# Antibody side chains against a MoaD/ThiS family protein

The target, a MoaD/ThiS family protein: MKLVRMKPGHGDQLLAEGDPEVAEEEQALIDAFRRQLDRGMWAAVPTLDAGRHEAVLVRDFAEVPRDAERVIFFPPAAGG

The starting Fv, with its heavy chain (HC) and light chain (LC) each numbered sequentially: VH: QVQLQESGPGLVKPSETLSLTCTVSGFSVSDSILHWVRQAPGKGLEWLGVIEYRELTHYNTPFTSRLTISVDTSKNQFSLKLSSVTAADTAVYYCARNTWDGISHWGQGTLVTVSS VL: EIVLTQSPDFQSVTPKEKVTITCRASQSVRDYLHWYQQKPDQSPKLLIKHASTLLSGIPSRFSGSGSGTDFTLTINSLEAEDAATYYCQQDYRTPFTFGQGTKLEIK

The two are predicted to dock like this:
Amino acid sequence: MKLVRMKPGHGDQLLAEGDPEVAEEEQALIDAFRRQLDRGMWAAVPTLDAGRHEAVLVRDFAEVPRDAERVIFFPPAAGG
Amino acid sequence: QVQLQESGPGLVKPSETLSLTCTVSGFSVSDSILHWVRQAPGKGLEWLGVIEYRELTHYNTPFTSRLTISVDTSKNQFSLKLSSVTAADTAVYYCARNTWDGISHWGQGTLVTVSS
Amino acid sequence: EIVLTQSPDFQSVTPKEKVTITCRASQSVRDYLHWYQQKPDQSPKLLIKHASTLLSGIPSRFSGSGSGTDFTLTINSLEAEDAATYYCQQDYRTPFTFGQGTKLEIK
Repeated sequence: MKLVRMKPGHGDQLLAEGDPEVAEEEQALIDAFRRQLDRGMWAAVPTLDAGRHEAVLVRDFAEVPRDAERVIFFPPAAGG
Repeated sequence: QVQLQESGPGLVKPSETLSLTCTVSGFSVSDSILHWVRQAPGKGLEWLGVIEYRELTHYNTPFTSRLTISVDTSKNQFSLKLSSVTAADTAVYYCARNTWDGISHWGQGTLVTVSS
Repeated sequence: EIVLTQSPDFQSVTPKEKVTITCRASQSVRDYLHWYQQKPDQSPKLLIKHASTLLSGIPSRFSGSGSGTDFTLTINSLEAEDAATYYCQQDYRTPFTFGQGTKLEIK
């Protein structure tokens, strides 16, 4: 599982990577997830890529599917 | 100044596709989180969906098979397409911009009537 | 889906009185609960973000409180211009949802 930061007009930044089935790696993912939400980021998990690019907004790591490949973090507003 | 303006046909026939465009100024659609919200006459607000960075979308559950939200960065516009409409889709449609404050910038709304 | 239930649906009120509107979420939304005002034939206007934070330019007679599932919007001395429909809205998780609305009228 990869936690990535997406910025408007920039490439993705890897924040964390690990296997949520390995306890120490899961804790590192939880901590990285929490740090992003504490900064006010939105977190989304892509769910369908049939040309619709659908995702699910999540506010707790427990809501992320354990087989999810990526969790995407982004600010709720571009600049300003 | 930040501005959003809905445009499109005011009348759509049943079973056809409702198409609306939101033209924006004072910000870029490519850098924005943008919502569609509707309101049937005399009823409450209904959230339809949001388009985020890199066209990542979330749709309200009843609309997942009928609704498409997309952006046109060259025209600084984003759009709504709702297929297979019925009289239940008659509403005022709003486009809106998300900020750190929430859904804080709204268009004036456009009424779309679904009628034979 | 998170259902937001407002109370009351409708209230007729006298100017200068205190008005209280409630919003209950079917599950916790923490503080991801926002309040909007909509006057007739106008677009919604965001009043309060994150349960209790008043937006710039909104009169101080408006306040919000609550967290989790139970939220309150208060108007401490109602003015005639406050006649409108009020909505709570959550962005805790998709699909985002609005309450059914509370219509305030002046006697």

Every structure and binding outcome here is predicted by computation, and none is measured.

## The heavy-chain loops and their light-chain neighbors

What's the effect of HC Ser32Gly on binding? Neutral, by prediction. This CDR-H1 serine only grazes target Ala78, and glycine makes no lasting contact, so there seems little to lose. The starting design remains the template, the best design so far, on which each mutant is built.

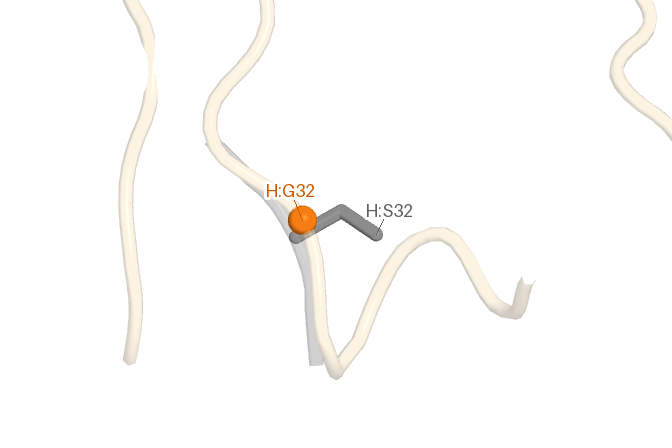
HC Ser32Gly, with no target residue near enough to draw; close-ups show old side chains in gray, new ones in orange and target residues in blue. In every panel, a dashed line is a polar contact in that particular model; the text goes by what most predictions agree on, which may be fewer bonds.

Should HC Asp31Tyr/LC Tyr32Leu go into the affinity-maturation round? No; it is predicted to undermine binding. In the template, the CDR-H1 aspartate rests against target Pro8 and Ala78, and the CDR-L1 tyrosine against target Arg59. The mutant cannot be placed reliably on the target, so its contacts are unknown, and neither swap can be blamed alone.

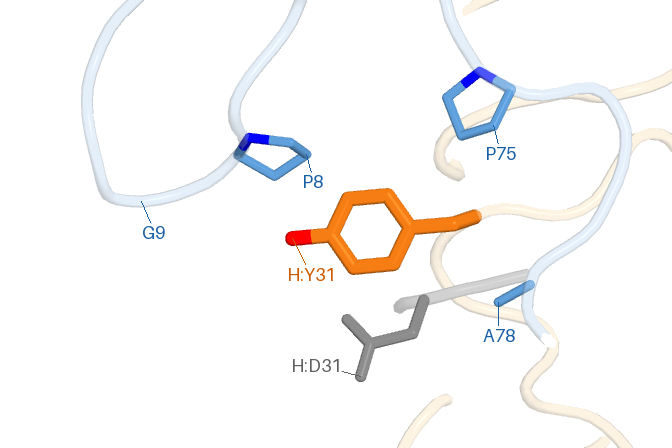
HC Asp31Tyr with target Pro8, Gly9, Pro75 and Ala78.

Could HC Asn98Thr cost the binder some of its grip? Yes, the predicted grip loosens sharply. This CDR-H3 asparagine lies against target Trp42 and hydrogen-bonds to the backbone of target Pro76. Threonine is shorter and branches near the backbone, which may suit the site poorly, but there is no dependable model of the complex to confirm that.

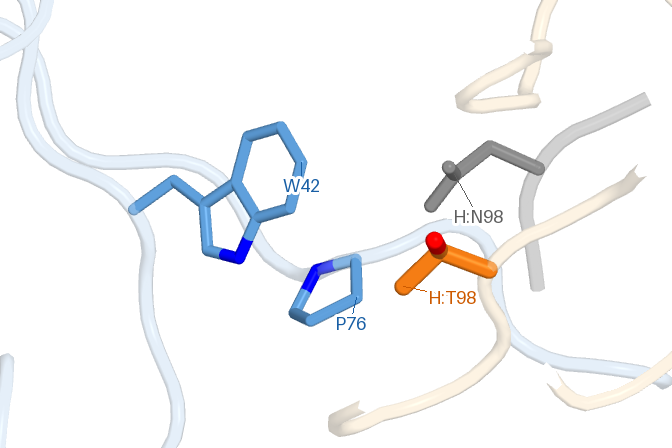
HC Asn98Thr with target Trp42 and Pro76.

Does HC Tyr53Pro weaken binding? No, it is predicted to strengthen it. The CDR-H2 tyrosine touches target Met6, Pro8, Phe74 and Pro75, and hydrogen-bonds to the Pro75 backbone. Proline keeps only Met6 and Phe74. Elsewhere, HC Asn98 loses its bond to target Pro76, and HC Trp100 leaves target Ala77. These losses do not explain a gain, though proline's rigid ring may steady the loop in a useful shape. This mutant becomes the template.

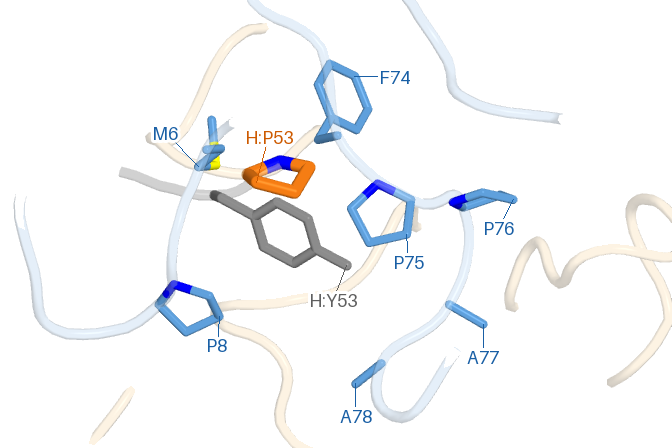
HC Tyr53Pro with target Met6, Pro8 and Phe74 through Ala78.

What's the binding outcome of HC Glu52Trp/LC Arg30Asp? A predicted improvement. The CDR-H2 glutamate touches only target Phe74, while tryptophan also reaches target Trp42, Ala44, Ala55, Val56 and Leu57. In CDR-L1, arginine's hydrogen bond to the backbone of target Arg59 disappears, and aspartate finds no stable partner. HC Asn98 regains its bond to target Pro76. Replacing a charge with a hydrophobic ring on a nonpolar patch is the likelier cause, but the swaps are not tested apart. Both enter the template.

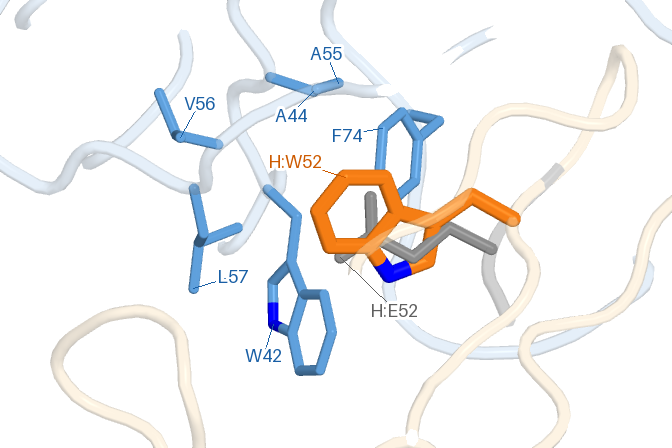
HC Glu52Trp with target Trp42, Ala44, Ala55, Val56, Leu57 and Phe74.

## CDR-H2 and CDR-H3 around the nonpolar patch

How does HC Trp52Leu/HC Trp100Glu affect binding? Neutral is the prediction. Leucine covers less of the patch, keeping target Trp42 and Leu57. In CDR-H3, tryptophan's spread over target Gly40, Met41, Pro75 through Ala77, and Gly80 gives way to glutamate's contacts with target Ala78 and Gly79, plus a backbone hydrogen bond with Ala77. The new contacts may offset the lost ones. Neither swap is kept.

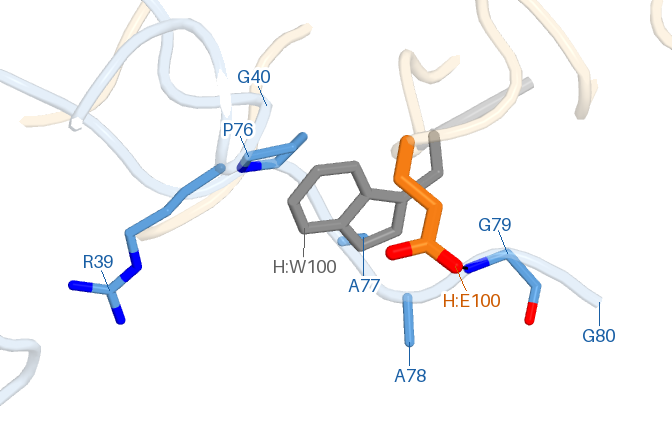
HC Trp100Glu with target Arg39, Gly40 and Pro76 through Gly80.

Should HC Arg54Gly go into the affinity-maturation round? Optional; predicted binding seems unaffected. The CDR-H2 arginine leans on target Met6 and forms a salt bridge with target Asp12, whereas glycine merely brushes Met6. The bridge apparently adds little, perhaps because water serves those charges about as well. The template keeps arginine.

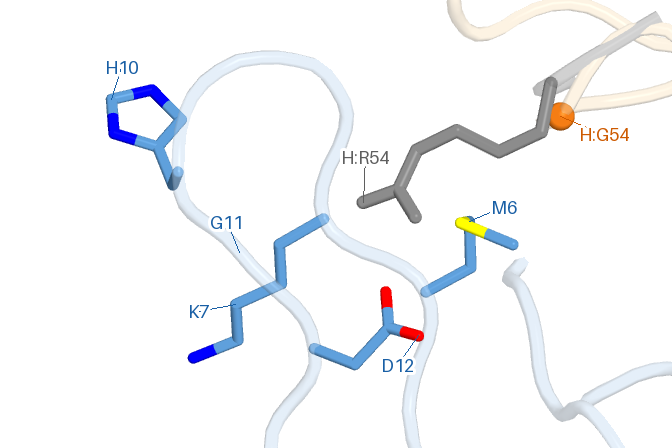
HC Arg54Gly with target Met6, Lys7, His10, Gly11 and Asp12.

Could HC Asn98Phe cost the binder some of its grip? Yes, the modelled grip loosens greatly. Phenylalanine still touches target Trp42 and Pro76, without asparagine's hydrogen bond. HC Ile33 loses target Phe74 and Pro76, and HC Trp52 loses target Val56. The ring may push its neighbors off the patch, a cost that new hydrogen bonds to target Ala77 and Gly80 do not appear to repay.

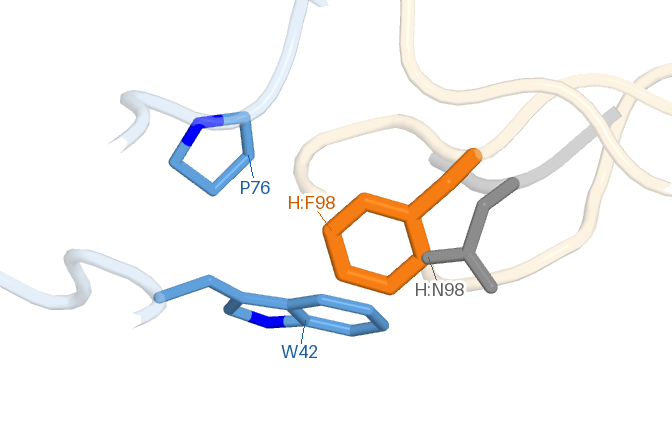
HC Asn98Phe with target Trp42 and Pro76.

Does HC Asp31Leu/HC Arg54Met weaken binding? No, computed binding looks unaffected. Leucine keeps aspartate's contact with target Ala78 and adds target Pro8. Methionine gives up target Met6 and the Asp12 salt bridge to settle against target Ile72. Trading these charges for nonpolar contacts seems an even exchange, and the template stands.

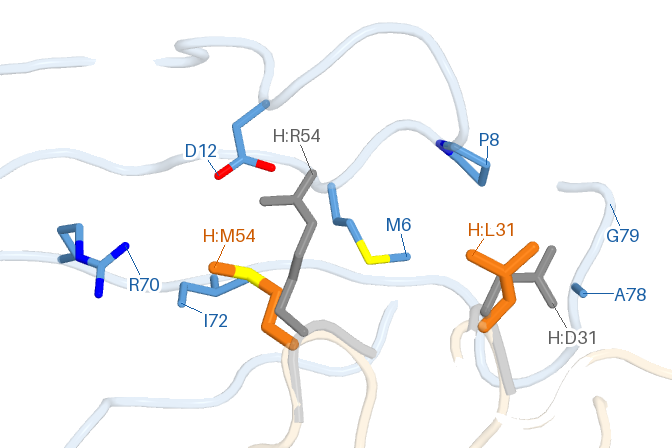
HC Asp31Leu/HC Arg54Met with target Met6, Pro8, Asp12, Ile72 and Ala78.

What's the binding outcome of HC Trp52Leu/HC Arg54Tyr? No meaningful shift is predicted. Leucine retains only target Leu57 and Phe74. Tyrosine lies against target Met6, Asp12 and Ile72, replacing the Asp12 salt bridge with a hydrogen bond. Neither swap is adopted, but the result again suggests that HC position 52 can do without tryptophan's bulk.

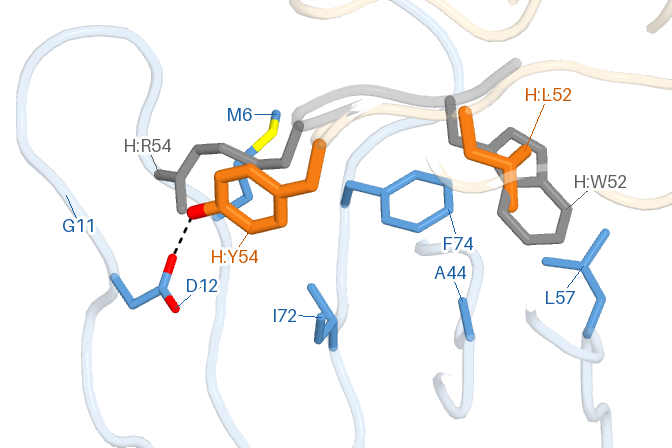
HC Trp52Leu/HC Arg54Tyr with target Met6, Asp12, Leu57, Ile72 and Phe74.

## Along target Arg52 to Glu63, and beside Trp42

What's the effect of LC Tyr92Val on binding? Neutral, as modelled. This CDR-L3 tyrosine sits against target Arg59 and hydrogen-bonds to it through its own backbone. Valine keeps the contact and loses the bond, so neither ring nor bond looks essential. Tyrosine stays in the template.

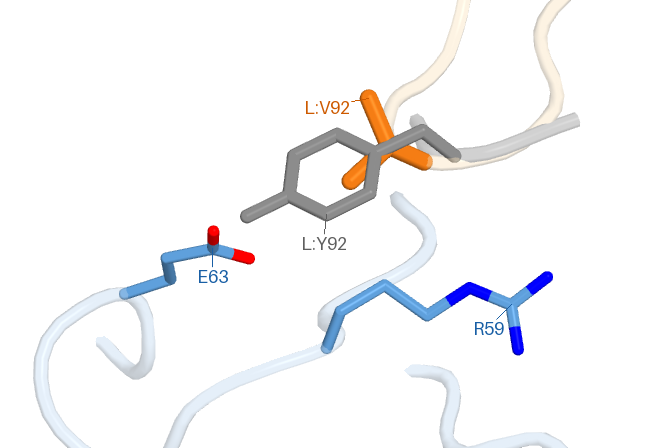
LC Tyr92Val with target Arg59 and Glu63.

Does HC Asn98Gln belong in the affinity-maturation round? It is optional; binding is predicted to hold steady. Glutamine stays on target Trp42 but drops the bond to target Pro76. Nearby, HC Thr99 picks up target Ala77 and Gly79, and HC Trp100 gains a backbone bond with Ala77. Set against threonine and phenylalanine, this suggests that the fit of a neutral amide matters more than the Pro76 bond. Asparagine is retained.

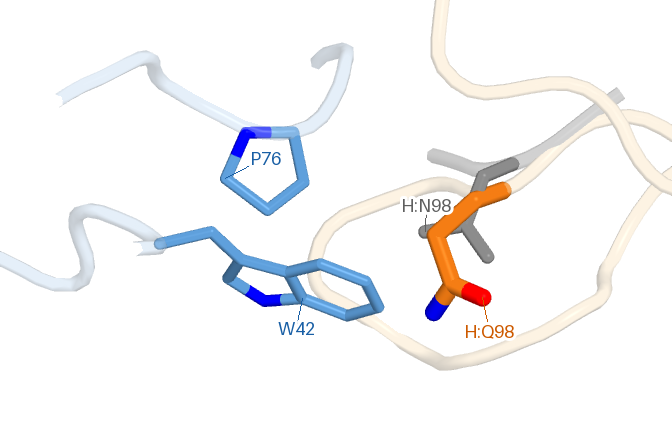
HC Asn98Gln with target Trp42 and Pro76.

Could HC Thr57Asn cost the binder some of its grip? No, the predicted grip stays as before. Either CDR-H2 residue hydrogen-bonds to the backbone of target Arg52 and pairs backbone to backbone with target His53 and Ala55. Such pairing depends little on the side chain, which probably explains the tolerance. The template is unchanged.

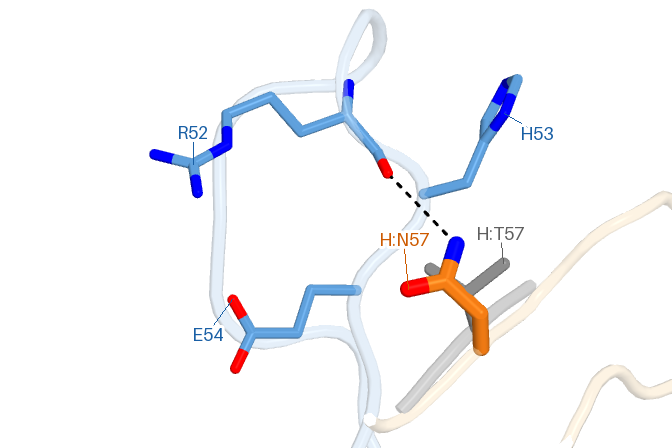
HC Thr57Asn with target Arg52, His53 and Glu54.

Does LC Tyr32Ser weaken binding? No, binding looks unaffected in the prediction. Tyrosine lies against target Arg59, which serine hardly reaches. LC Asp91 also loses its salt bridge to that arginine while gaining contact with target Trp42. The contacts around target Arg59 seem to have some slack. The swap is not carried forward.

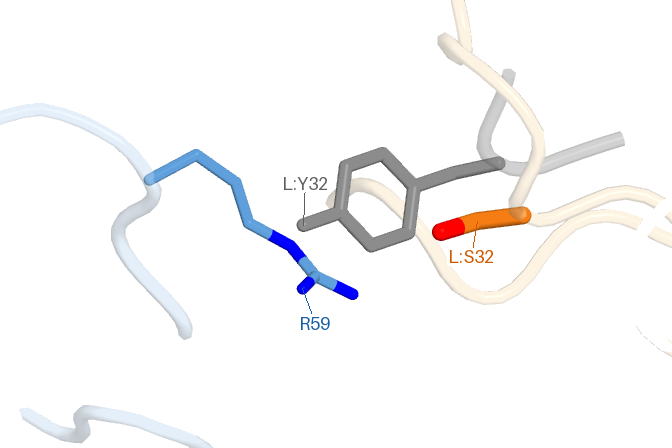
LC Tyr32Ser with target Arg59.

## Around target Trp42, Leu57 and Phe74

What's the binding outcome of HC Ile33Trp? A predicted reduction. The CDR-H1 isoleucine fits against target Trp42, Phe74 and Pro76, and tryptophan exchanges Pro76 for Ala77. HC Trp52 loses target Ala44 and Val56, and HC Pro53 loses target Met6, although HC Leu56 gains target Met6 and Ile72. The larger ring appears to shift CDR-H2 into a poorer fit.

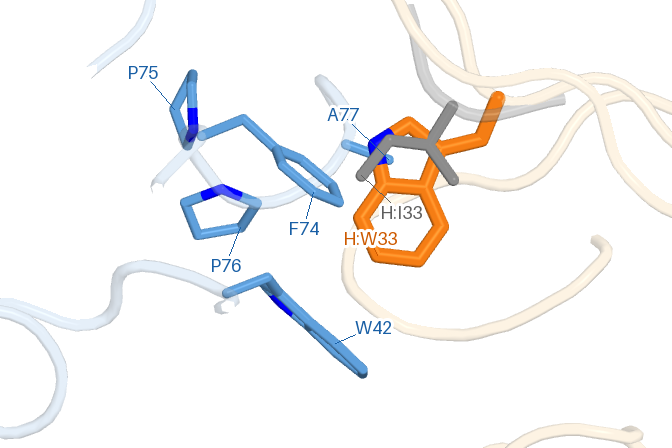
HC Ile33Trp with target Trp42 and Phe74 through Ala77.

What's the effect of LC Thr94Leu on binding? Negative, by prediction. This CDR-L3 threonine hydrogen-bonds to the backbone of target Leu57. Leucine touches target Val56 and Leu57 but has no hydroxyl to offer. Added nonpolar contact seems a poor substitute for satisfying that backbone group.

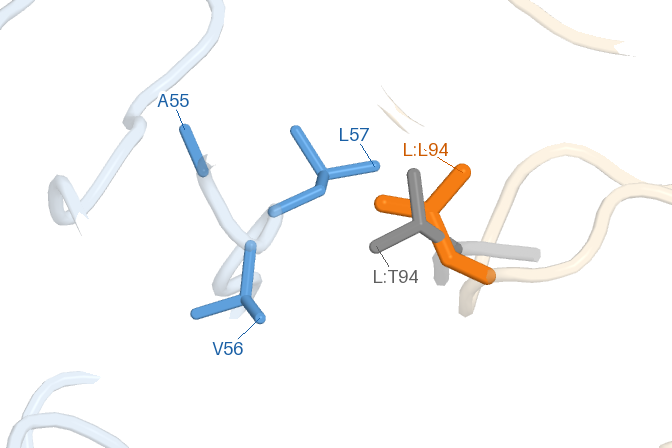
LC Thr94Leu with target Ala55, Val56 and Leu57.

Should HC Thr57Arg/HC Asn98Asp go into the affinity-maturation round? No; it is predicted to undermine binding severely. Arginine preserves the backbone pairing with target His53 and Ala55 but loses the bond to target Arg52. Aspartate stays on target Trp42 without bonding to Pro76, and HC Ile33 comes away from target Phe74 and Pro76. A charge beside the nonpolar patch is a plausible cause, given the sensitivity of HC position 98, but arginine may share the blame.

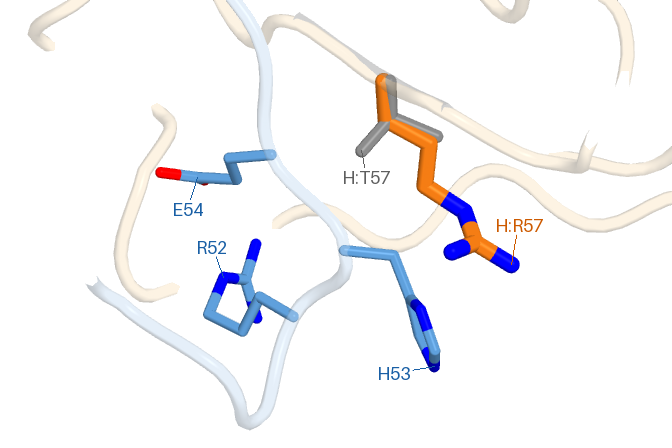
HC Thr57Arg with target Arg52, His53 and Glu54.

Could HC Trp52Ile cost the binder some of its grip? No, the predicted grip tightens. Isoleucine reduces tryptophan's broad footprint to target Leu57 and Phe74, and HC Asn98 loses its bond to target Pro76. However, LC Tyr92 and LC Thr94 now pair backbone to backbone with target Arg59 and Leu57, respectively, and HC Trp100 hydrogen-bonds to the backbone of target Ala77. A compact side chain may let the surrounding loops seat better. Leucine brings no gain in its double mutants, so isoleucine's shape may matter as well as its size. This mutant becomes the template.

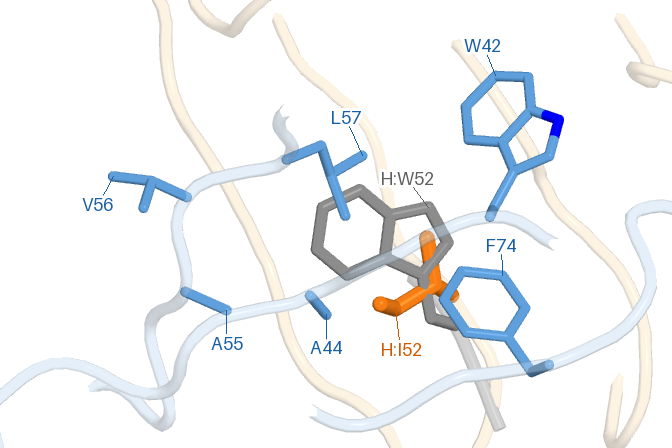
HC Trp52Ile with target Trp42, Ala44, Ala55, Val56, Leu57 and Phe74.

## The whole interface

The best design overall carries HC Glu52Ile/HC Tyr53Pro/LC Arg30Asp. Its interface is modelled with confidence, and it is predicted to bind far better than the start.

Its sequence: VH: QVQLQESGPGLVKPSETLSLTCTVSGFSVSDSILHWVRQAPGKGLEWLGVIIPRELTHYNTPFTSRLTISVDTSKNQFSLKLSSVTAADTAVYYCARNTWDGISHWGQGTLVTVSS VL: EIVLTQSPDFQSVTPKEKVTITCRASQSVDDYLHWYQQKPDQSPKLLIKHASTLLSGIPSRFSGSGSGTDFTLTINSLEAEDAATYYCQQDYRTPFTFGQGTKLEIK

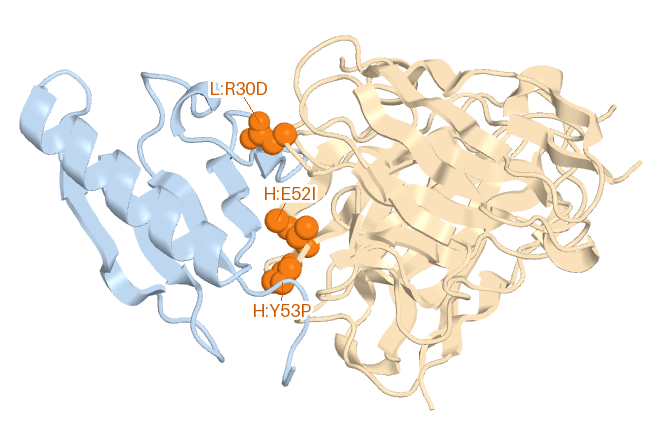
The final complex, with the target in pale blue, the binder in pale orange and side chains that differ from the start as orange spheres.

What does this target want from a binder? The predictions favor compact hydrophobic side chains on the surface formed by target Trp42, Leu57 and Phe74: isoleucine at HC 33 and HC 52, with proline at HC 53 and LC Phe96 alongside. At HC 98, next to target Trp42, they favor a neutral amide, either asparagine or glutamine.

Around that center, the favored designs hydrogen-bond to the target's backbone. HC Thr57 and HC His58 engage the stretch from target Arg52 to Ala55, and the small, polar LC Thr94 meets target Leu57. There is more freedom at HC 32, HC 54, LC 32 and LC 92, where single swaps leave predicted binding about level. LC Asp30 has no demonstrated merit of its own, since it arrives with another swap and ends up near the like charge of target Asp60.

The predictions argue against a bulky ring at HC 33, leucine at LC 94, and threonine, phenylalanine or probably aspartate at HC 98. On this target, they favor a side chain that lets its neighbors fit over one that simply touches more surface.